The target is ribosomal protein eL8/eL30/eS12/Gadd45 domain-containing protein, from the Terrabacteria group.

Target sequence: MNDWLKHLGLAYRAGKIVTGEDNIIYHIREKKVNLVIVATNASNNTKKKYFDKCSFYNIQCIEQGTIQDISHAIGKNNRVAVGVTDAGFAKGLLAKILK

Starting minibinder sequence: NESEENISSEELVRRQLENQMPTFNIFREKNGKGESEEELGERFLKKTMPSLKKRLLKAVKKRKGLSEKEFLKEVLKEFKKRQREAAAQ

Predicted structure:
């Protein structure tokens, strides 16, 4: 498993990951999320929705990892996106993705 | 007042590029290979936001006469101007 996916699992266990479309969008609108990661194989409609919401509320949004990779890292199924609710974890994830 | 329904796709793209710029600056410092700013920006977008690159291309087609690289360059130039203005306050 890639280093950033291991780190995502750590963030999930620390209670710093939100999942579920309505829940993630709620956190975007409330500016309670530092980073949204959308799966690379999510539908174009899903990617557009998250990018547009994040862009409107000034939240960083990236595409990284497949639905399977993300879901496996947090021990769930069919997770097309996650919201990272901690600035430290968001920075660490980005550093590992960009190395 | 803007609303989610009334904001243009181009403005949303511009805002997301702004959100990415601190991360892009880190990427440039660690991964720059002497290529142009446009080439580095393209590598960054391909790595982190390939669907945003597609929307950038659509915006260029609507404007006629601007290449994808020219449009990206103008957005990055505007972002650098805003960073300088914020730092001066």
């Amino acid at each position: 498993m890639n280093d950033w996916l291991k780190h995502l699992g750590l963030a999930y266990r620390a209670g710093k990951i939100v999942t579920g479309e309505d829940n993630i969008i709620y956190h975007i609108r409330e500016k309670k999320v530092n980073l949204v990661i959308v799966a690379t194989n999510a539908s174009n409609n899903t990617k557009k929705k998250y990018f547009d919401k994040c862009s409107f509320y000034n939240i960083q949004c990236i595409e990284q990892g497949t639905i399977q990779d993300i879901s496996h890292a947090i021990g769930k199924n069919n997770r097309v996106a996650v919201g990272v609710t901690d600035a430290g974890f968001a920075k660490g994830l980005l550093a590992k993705i960009l190395k | 007042n803007e609303s989610e329904e009334n904001i243009s796709s181009e403005e949303l793209v511009r805002r997301q590029l702004e959100n990415q710029m601190p991360t892009f600056n880190i990427f440039r410092e660690k991964n720059g290979k002497g290529e142009s700013e446009e080439e580095l920006g393209e590598r960054f977008l391909k790595k982190t936001m390939p669907s945003l690159k597609k929307r950038l291309l659509k915006a260029v087609k609507k404007r006629k006469g601007l290449s994808e690289k020219e449009f990206l360059k103008e957005v990055l130039k505007e972002f650098k101007k805003r960073q300088r203005e914020a730092a001066a306050q």

Every structure and binding outcome here is computed, and nothing has been measured.

## Mutant 1

What happens when the starting binder takes T48Y in helix 2 and K58A in helix 3?

Prediction: This is a predicted gain. Binder Tyr48 keeps threonine's backbone hydrogen bond with target Glu63, and its larger ring also rests against target Ile97 and Leu98. Position 58 has no steady contact before or after, so the added hydrophobic packing is the likelier cause, though it is not isolated. Both replacements carry forward as the current lead.

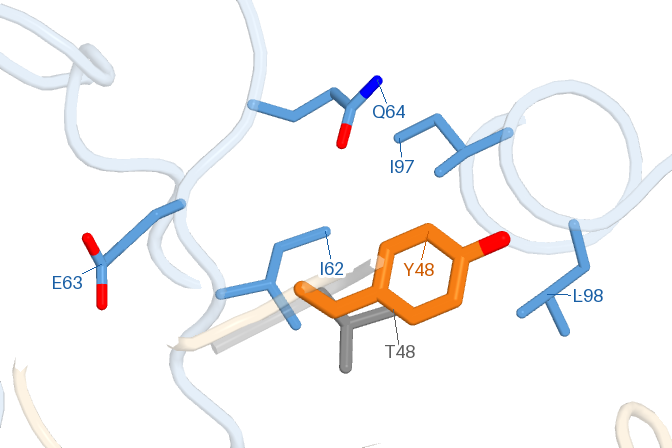
T48Y near target Glu63, Ile97 and Leu98, with the old side chain gray, the new one orange and target residues blue. The close-ups each come from a single predicted structure, whose polar contacts are dashed; the discussion ignores those that don't recur across predictions.

## Mutant 2

How does the current lead respond to E4A in the N-terminal loop and T23I in helix 1?

Prediction: A large predicted loss follows. Binder Ala4 still touches target Phe56 but cannot make glutamate's salt bridges with Arg29 and Lys53 or its hydrogen bond to Tyr57. Binder Ile23 adds packing but lacks the hydroxyl that bonds to target Gln60. Either loss of polar contacts could matter.

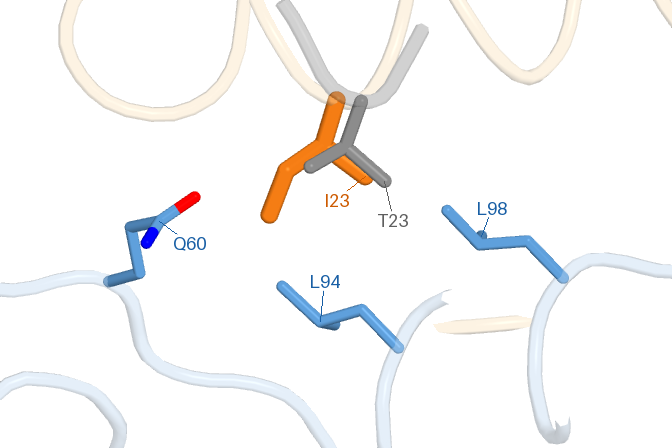
T23I beside target Gln60, Leu94 and Leu98.

## Mutant 3

What if T23I is paired with Y48V?

Prediction: The pair brings a predicted loss. Binder Ile23 again gives up the hydrogen bond to target Gln60. Binder Val48 keeps the backbone bond to target Glu63 and touches Ile62, but no longer reaches Ile97 or Leu98. The new packing apparently does not compensate.

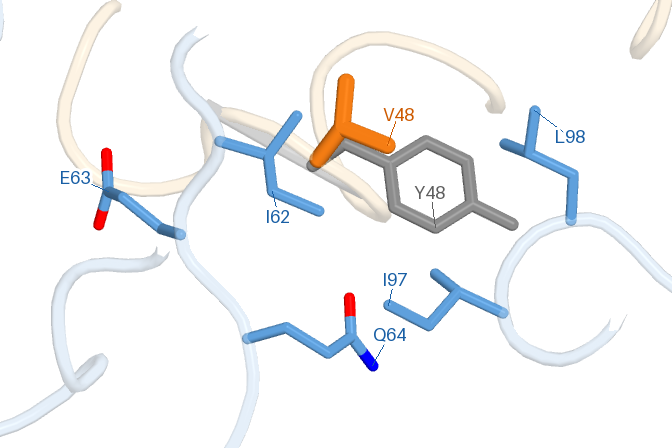
Y48V among target Ile62, Glu63, Ile97 and Leu98.

## Mutant 4

What comes of M49V and P50Y, where a loop leads into helix 3?

Prediction: They produce a predicted loss. Binder Met49 lies against target Phe51, whereas the shorter valine only grazes the target strand from Cys61 to Glu63. Binder Tyr50 exchanges proline's packing against Glu63 for a backbone hydrogen bond. Losing the aromatic contact, or proline's rigidity, may be responsible.

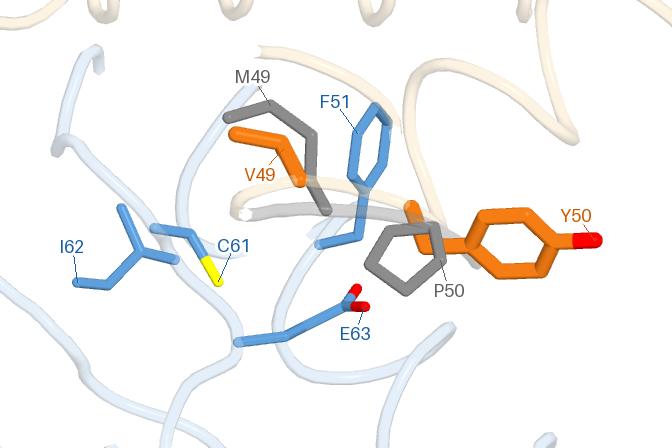
M49V and P50Y with target Phe51, Cys61, Ile62 and Glu63.

## Mutant 5

How do L12K and I26L, both in helix 1, affect the design?

Prediction: The result is a predicted gain. Binder Lys12 abandons leucine's contacts with target Asp52, Ser55 and Phe56 and sits near the like-charged target Lys48, while binder Leu26 still touches target Leu98. These contacts do not explain the gain, but a rearrangement might: binder Gln16 now hydrogen-bonds to target Asp52, and binder Gln16 and Asn19 settle against Ser55, although binder Glu4 loses its salt bridges. This mutant becomes the current lead.

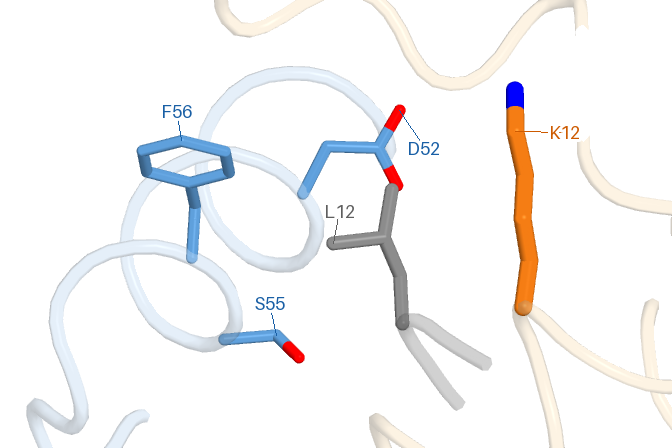
L12K near target Asp52, Ser55 and Phe56.

## Mutant 6

What is the effect of E37L in helix 2 with R55S in helix 3?

Prediction: It is a large predicted loss. Binder Arg55 lies against target Lys48, despite their like charges, and forms a salt bridge with target Asp52. The short, neutral serine holds neither contact. Position 37 has no steady contact in either form, which makes arginine's removal the more plausible cause.

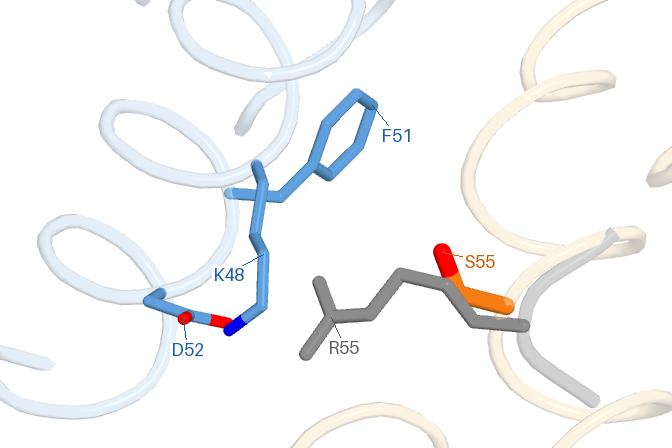
R55S with target Lys48, Phe51 and Asp52.

## Mutant 7

How does the binder fare with T23L and R55D?

Prediction: It takes a large predicted loss. Binder Leu23 nestles against target Gln60, Leu94 and Leu98 but drops threonine's hydrogen bonds to Gln60. Binder Asp55 only brushes target Lys48 and has the wrong charge to pair with target Asp52. Both replacements may contribute.

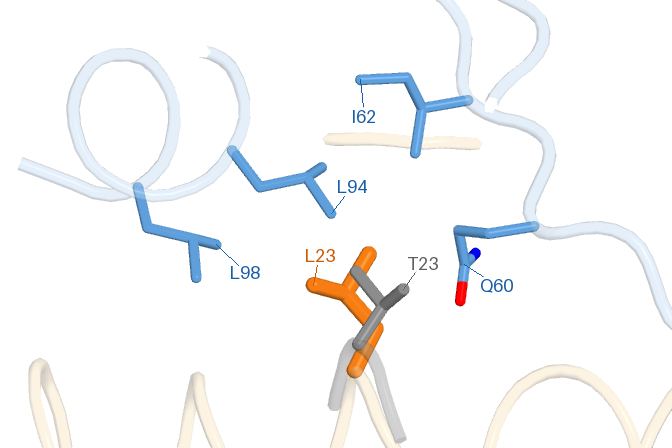
T23L beside target Gln60, Ile62, Leu94 and Leu98.

## Mutant 8

What follows from Y48E together with R55Q?

Prediction: The predicted loss is large. In the current lead, binder Tyr48 touches target Gln64, Ile97 and Leu98 and hydrogen-bonds to the backbones of Glu63, Ile97 and Lys99. Glutamate retains only the Leu98 contact, and its charge probably suits that greasy patch poorly. Binder Gln55 still reaches target Lys48 but cannot form a salt bridge.

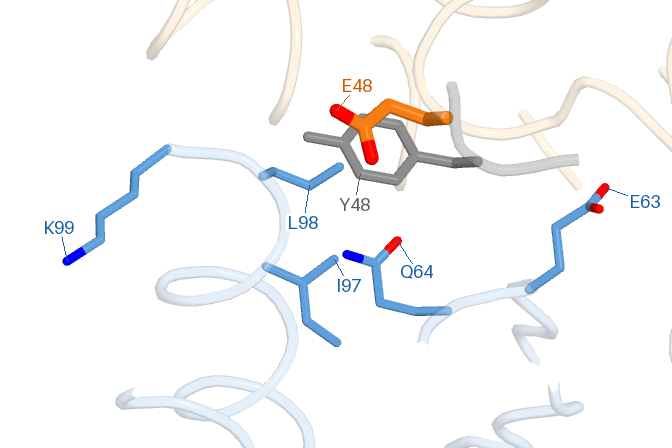
Y48E near target Glu63, Gln64, Ile97, Leu98 and Lys99.

## Mutant 9

What do K30L in helix 1 and Y48I do?

Prediction: Together they give a predicted loss. Binder Leu30 trades lysine's hydrogen bond to the backbone of target Ala95 for contact with Leu98. Binder Ile48 keeps the bond to target Glu63 and touches Ile62 and Leu98, but loses the bonds to Ile97 and Lys99. Packing alone seems a poor substitute along this end of the target.

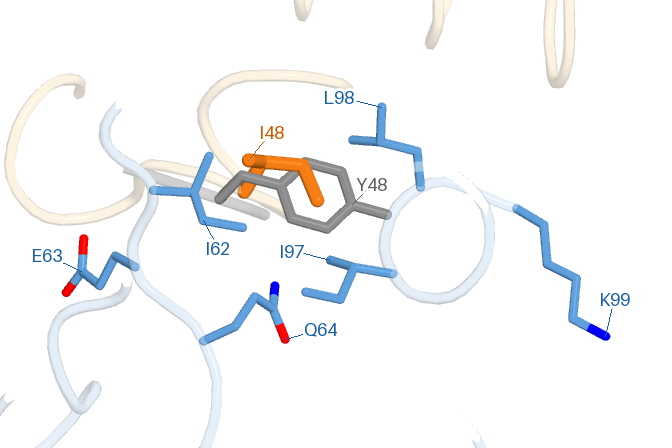
Y48I among target Ile62, Glu63, Ile97, Leu98 and Lys99.

## Mutant 10

How does T23I combine with R55S?

Prediction: The combination yields a large predicted loss. Binder Ile23 touches target Gln60 without hydrogen-bonding to it, and binder Ser55 leaves target Lys48 and Asp52 behind. Nearby, binder Asn19 and Pro22 also lose hold of Gln60, suggesting a disturbance beyond the replaced side chains.

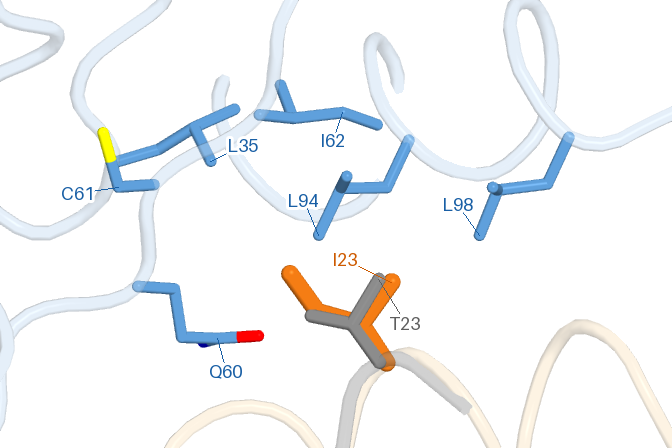
T23I with target Gln60, Cys61, Ile62, Leu94 and Leu98.

## Mutant 11

What results from E4N in the N-terminal loop and L52M in helix 3?

Prediction: Predicted binding is essentially unchanged. By now binder Glu4 only grazes target Phe56, so little is given up when asparagine makes no steady contact. Binder Met52 swaps leucine's faint contact with target Glu63 for packing against Phe51, without evident benefit. The current lead stays.

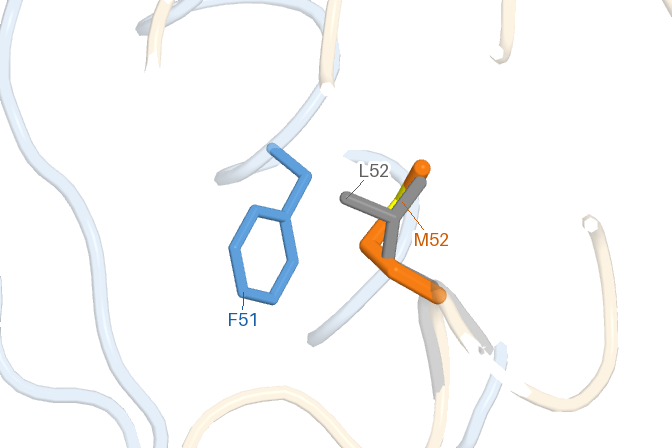
L52M beside target Phe51.

## Mutant 12

What happens with N31G in helix 1 and R55P in helix 3?

Prediction: A large predicted loss results. The binder cannot be placed reliably on the target, so its new contacts are unknown. Beforehand, binder Asn31 bonds to the backbone of target Lys99, and binder Arg55 pairs with target Asp52. Glycine and proline both tend to destabilize helices, so the fold itself may suffer.

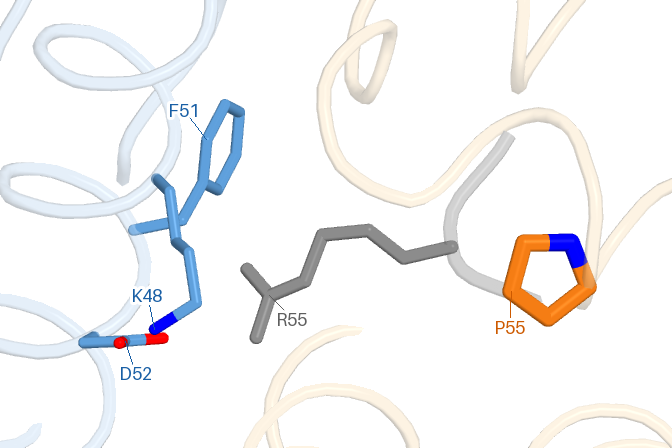
R55P laid onto the current lead's pose, near target Lys48, Phe51 and Asp52.

## Mutant 13

How does a mutant carrying K30D and Y48F compare with the current lead?

Prediction: It shows a large predicted loss. Binder Phe48 preserves the backbone bond to target Glu63 and the packing against Ile97 and Leu98, but has no hydroxyl for the backbones of Ile97 and Lys99. Binder Asp30 loses the bond to target Ala95. Hydrogen-bond donors appear valuable at the end of this target helix, though the two replacements' effects cannot be separated.

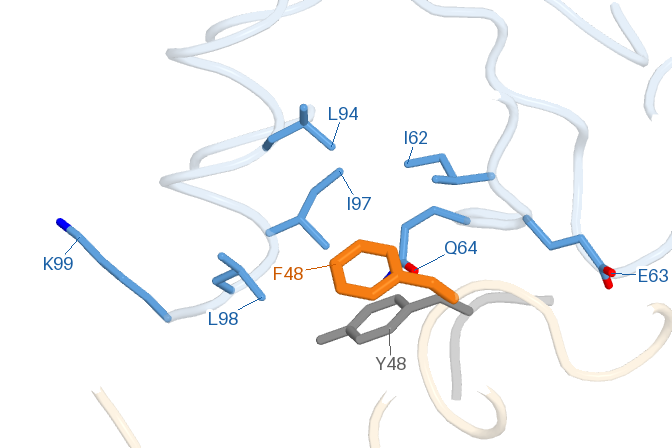
Y48F near target Ile62, Glu63, Ile97, Leu98 and Lys99.

## Mutant 14

What do N19H and N31E, both in helix 1, bring?

Prediction: They bring a predicted loss. Binder His19 gives up asparagine's hydrogen bond to the backbone of target Ile59 and bonds to Ser55 and Asn58 instead. Binder Glu31 touches target Lys99 but no longer bonds to its backbone. With bonds both made and broken, the contacts offer no clear explanation.

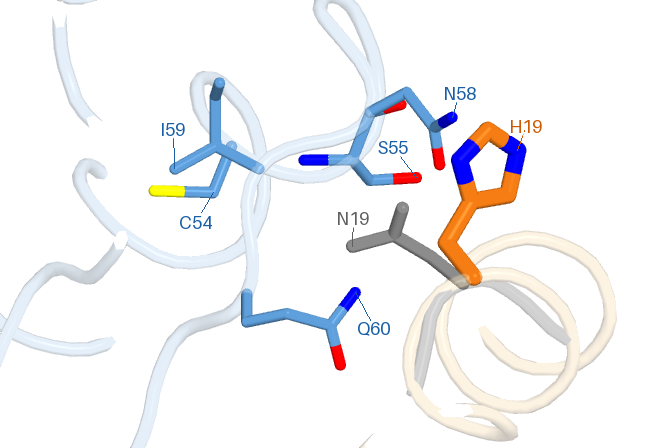
N19H among target Ser55, Asn58, Ile59 and Gln60.

## Mutant 15

What if L26I restores the starting residue alongside Y48V?

Prediction: The outcome is a large predicted loss. Binder position 26 touches target Leu98 either way. Binder Val48 keeps the bond to target Glu63 and meets Ile62, but forfeits tyrosine's contacts with Gln64 and Ile97 through Lys99. That is the likelier cause, although helix 1 also loses contacts with target Gln60.

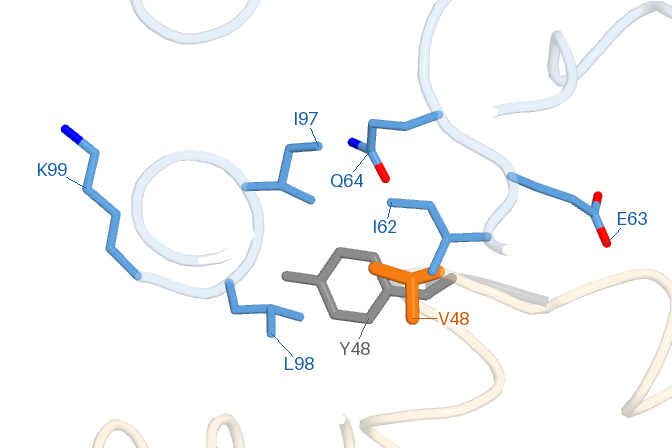
Y48V with target Ile62, Glu63, Gln64, Ile97, Leu98 and Lys99.

## Mutant 16

How does the design respond to N1I at its N-terminus plus R55D?

Prediction: There is a predicted loss. Binder position 1 has no steady contact in either form. Binder Asp55 forms a salt bridge with target Lys48 in place of arginine's with target Asp52. The new pairing may explain why this loss is milder than in mutant 7, though that mutant also carries T23L.

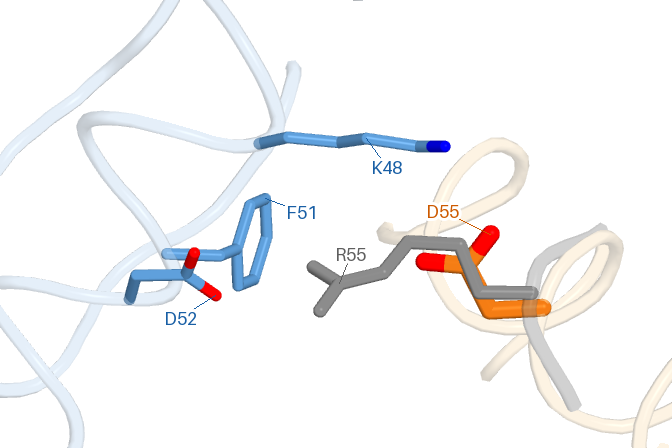
R55D beside target Lys48, Phe51 and Asp52.

## Mutant 17

What is the effect of E4H with L52F?

Prediction: Predicted binding holds about level. Binder His4 makes no steady contact, and binder Phe52 reaches target Phe51, as methionine does. Binder Arg55 loses its salt bridge with target Asp52, so either the new packing offsets that or the bridge is only part of arginine's value. Neither replacement is kept.

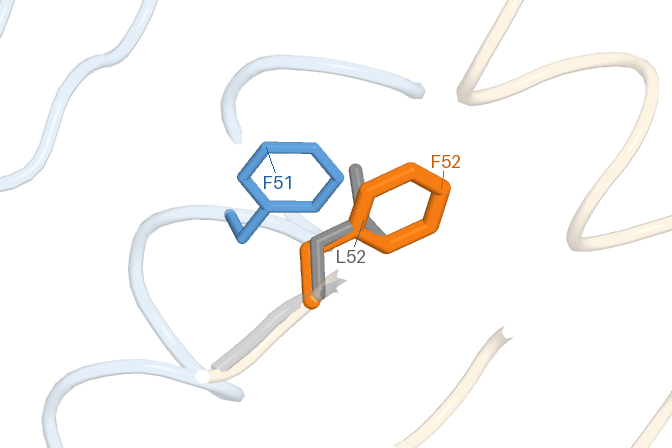
L52F next to target Phe51.

## Mutant 18

What comes of F79Y and K81R, both in helix 4?

Prediction: They give a predicted gain. Neither position has a steady target contact before or after, so any effect is presumably indirect. Elsewhere, binder Gln20 meets target Cys61, binder Leu52 meets target Phe51, and binder Lys47 takes over from Asn31 in bonding to the backbone of target Lys99. Both replacements join the current lead.

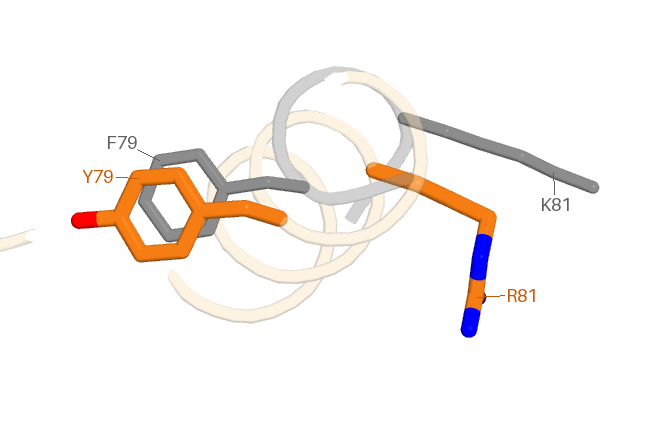
F79Y and K81R, with no target residue close enough to be drawn.

## The best design

Mutant 18 is the best overall, with a large predicted gain over the start. It carries L12K, I26L, T48Y, K58A, F79Y and K81R.

Final sequence: NESEENISSEEKVRRQLENQMPTFNLFREKNGKGESEEELGERFLKKYMPSLKKRLLAAVKKRKGLSEKEFLKEVLKEYKRRQREAAAQ

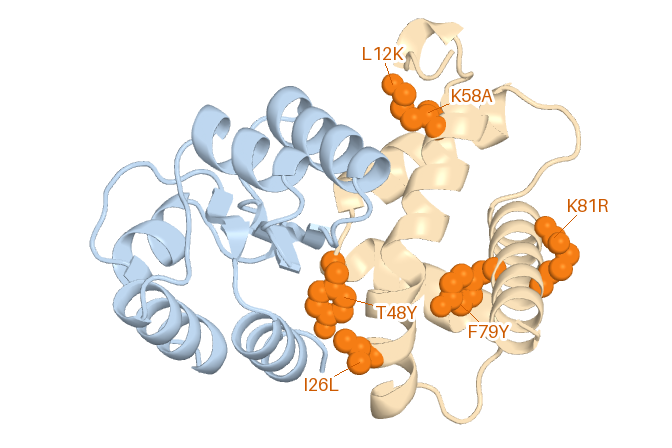
The final complex, with the target pale blue, the binder pale orange and side chains that differ from the start as orange spheres.

## What this target wants

The predictions favor tyrosine at binder position 48, where a ring covers target Ile97 and Leu98, a hydroxyl reaches the nearby target backbone, and the main chain bonds to target Glu63. They also favor a small hydroxyl-bearing residue, binder Thr23, facing target Gln60, and a long positive one, binder Arg55, beside target Lys48 and Asp52. Every mutant that replaces one of these three shows a predicted loss, although the replacements always come in pairs, so individual roles remain inferences.

In support, the modelled interface uses the amides of binder Gln16, Asn19 and Gln20 and the amine of Lys30 for hydrogen bonds. Hydrophobic binder Leu26 and Phe27 cover target Leu98, while binder Met49 and Leu52 cover target Phe51. Position 52 accepts other large hydrophobic residues, and position 4 tolerates change once its salt bridges are gone.

The predictions argue against trading hydrogen bonds for hydrophobic bulk at binder positions 23 and 30, stripping the ring or hydroxyl from position 48, shortening positions 49 or 55, and putting glycine and proline into the helices at positions 31 and 55.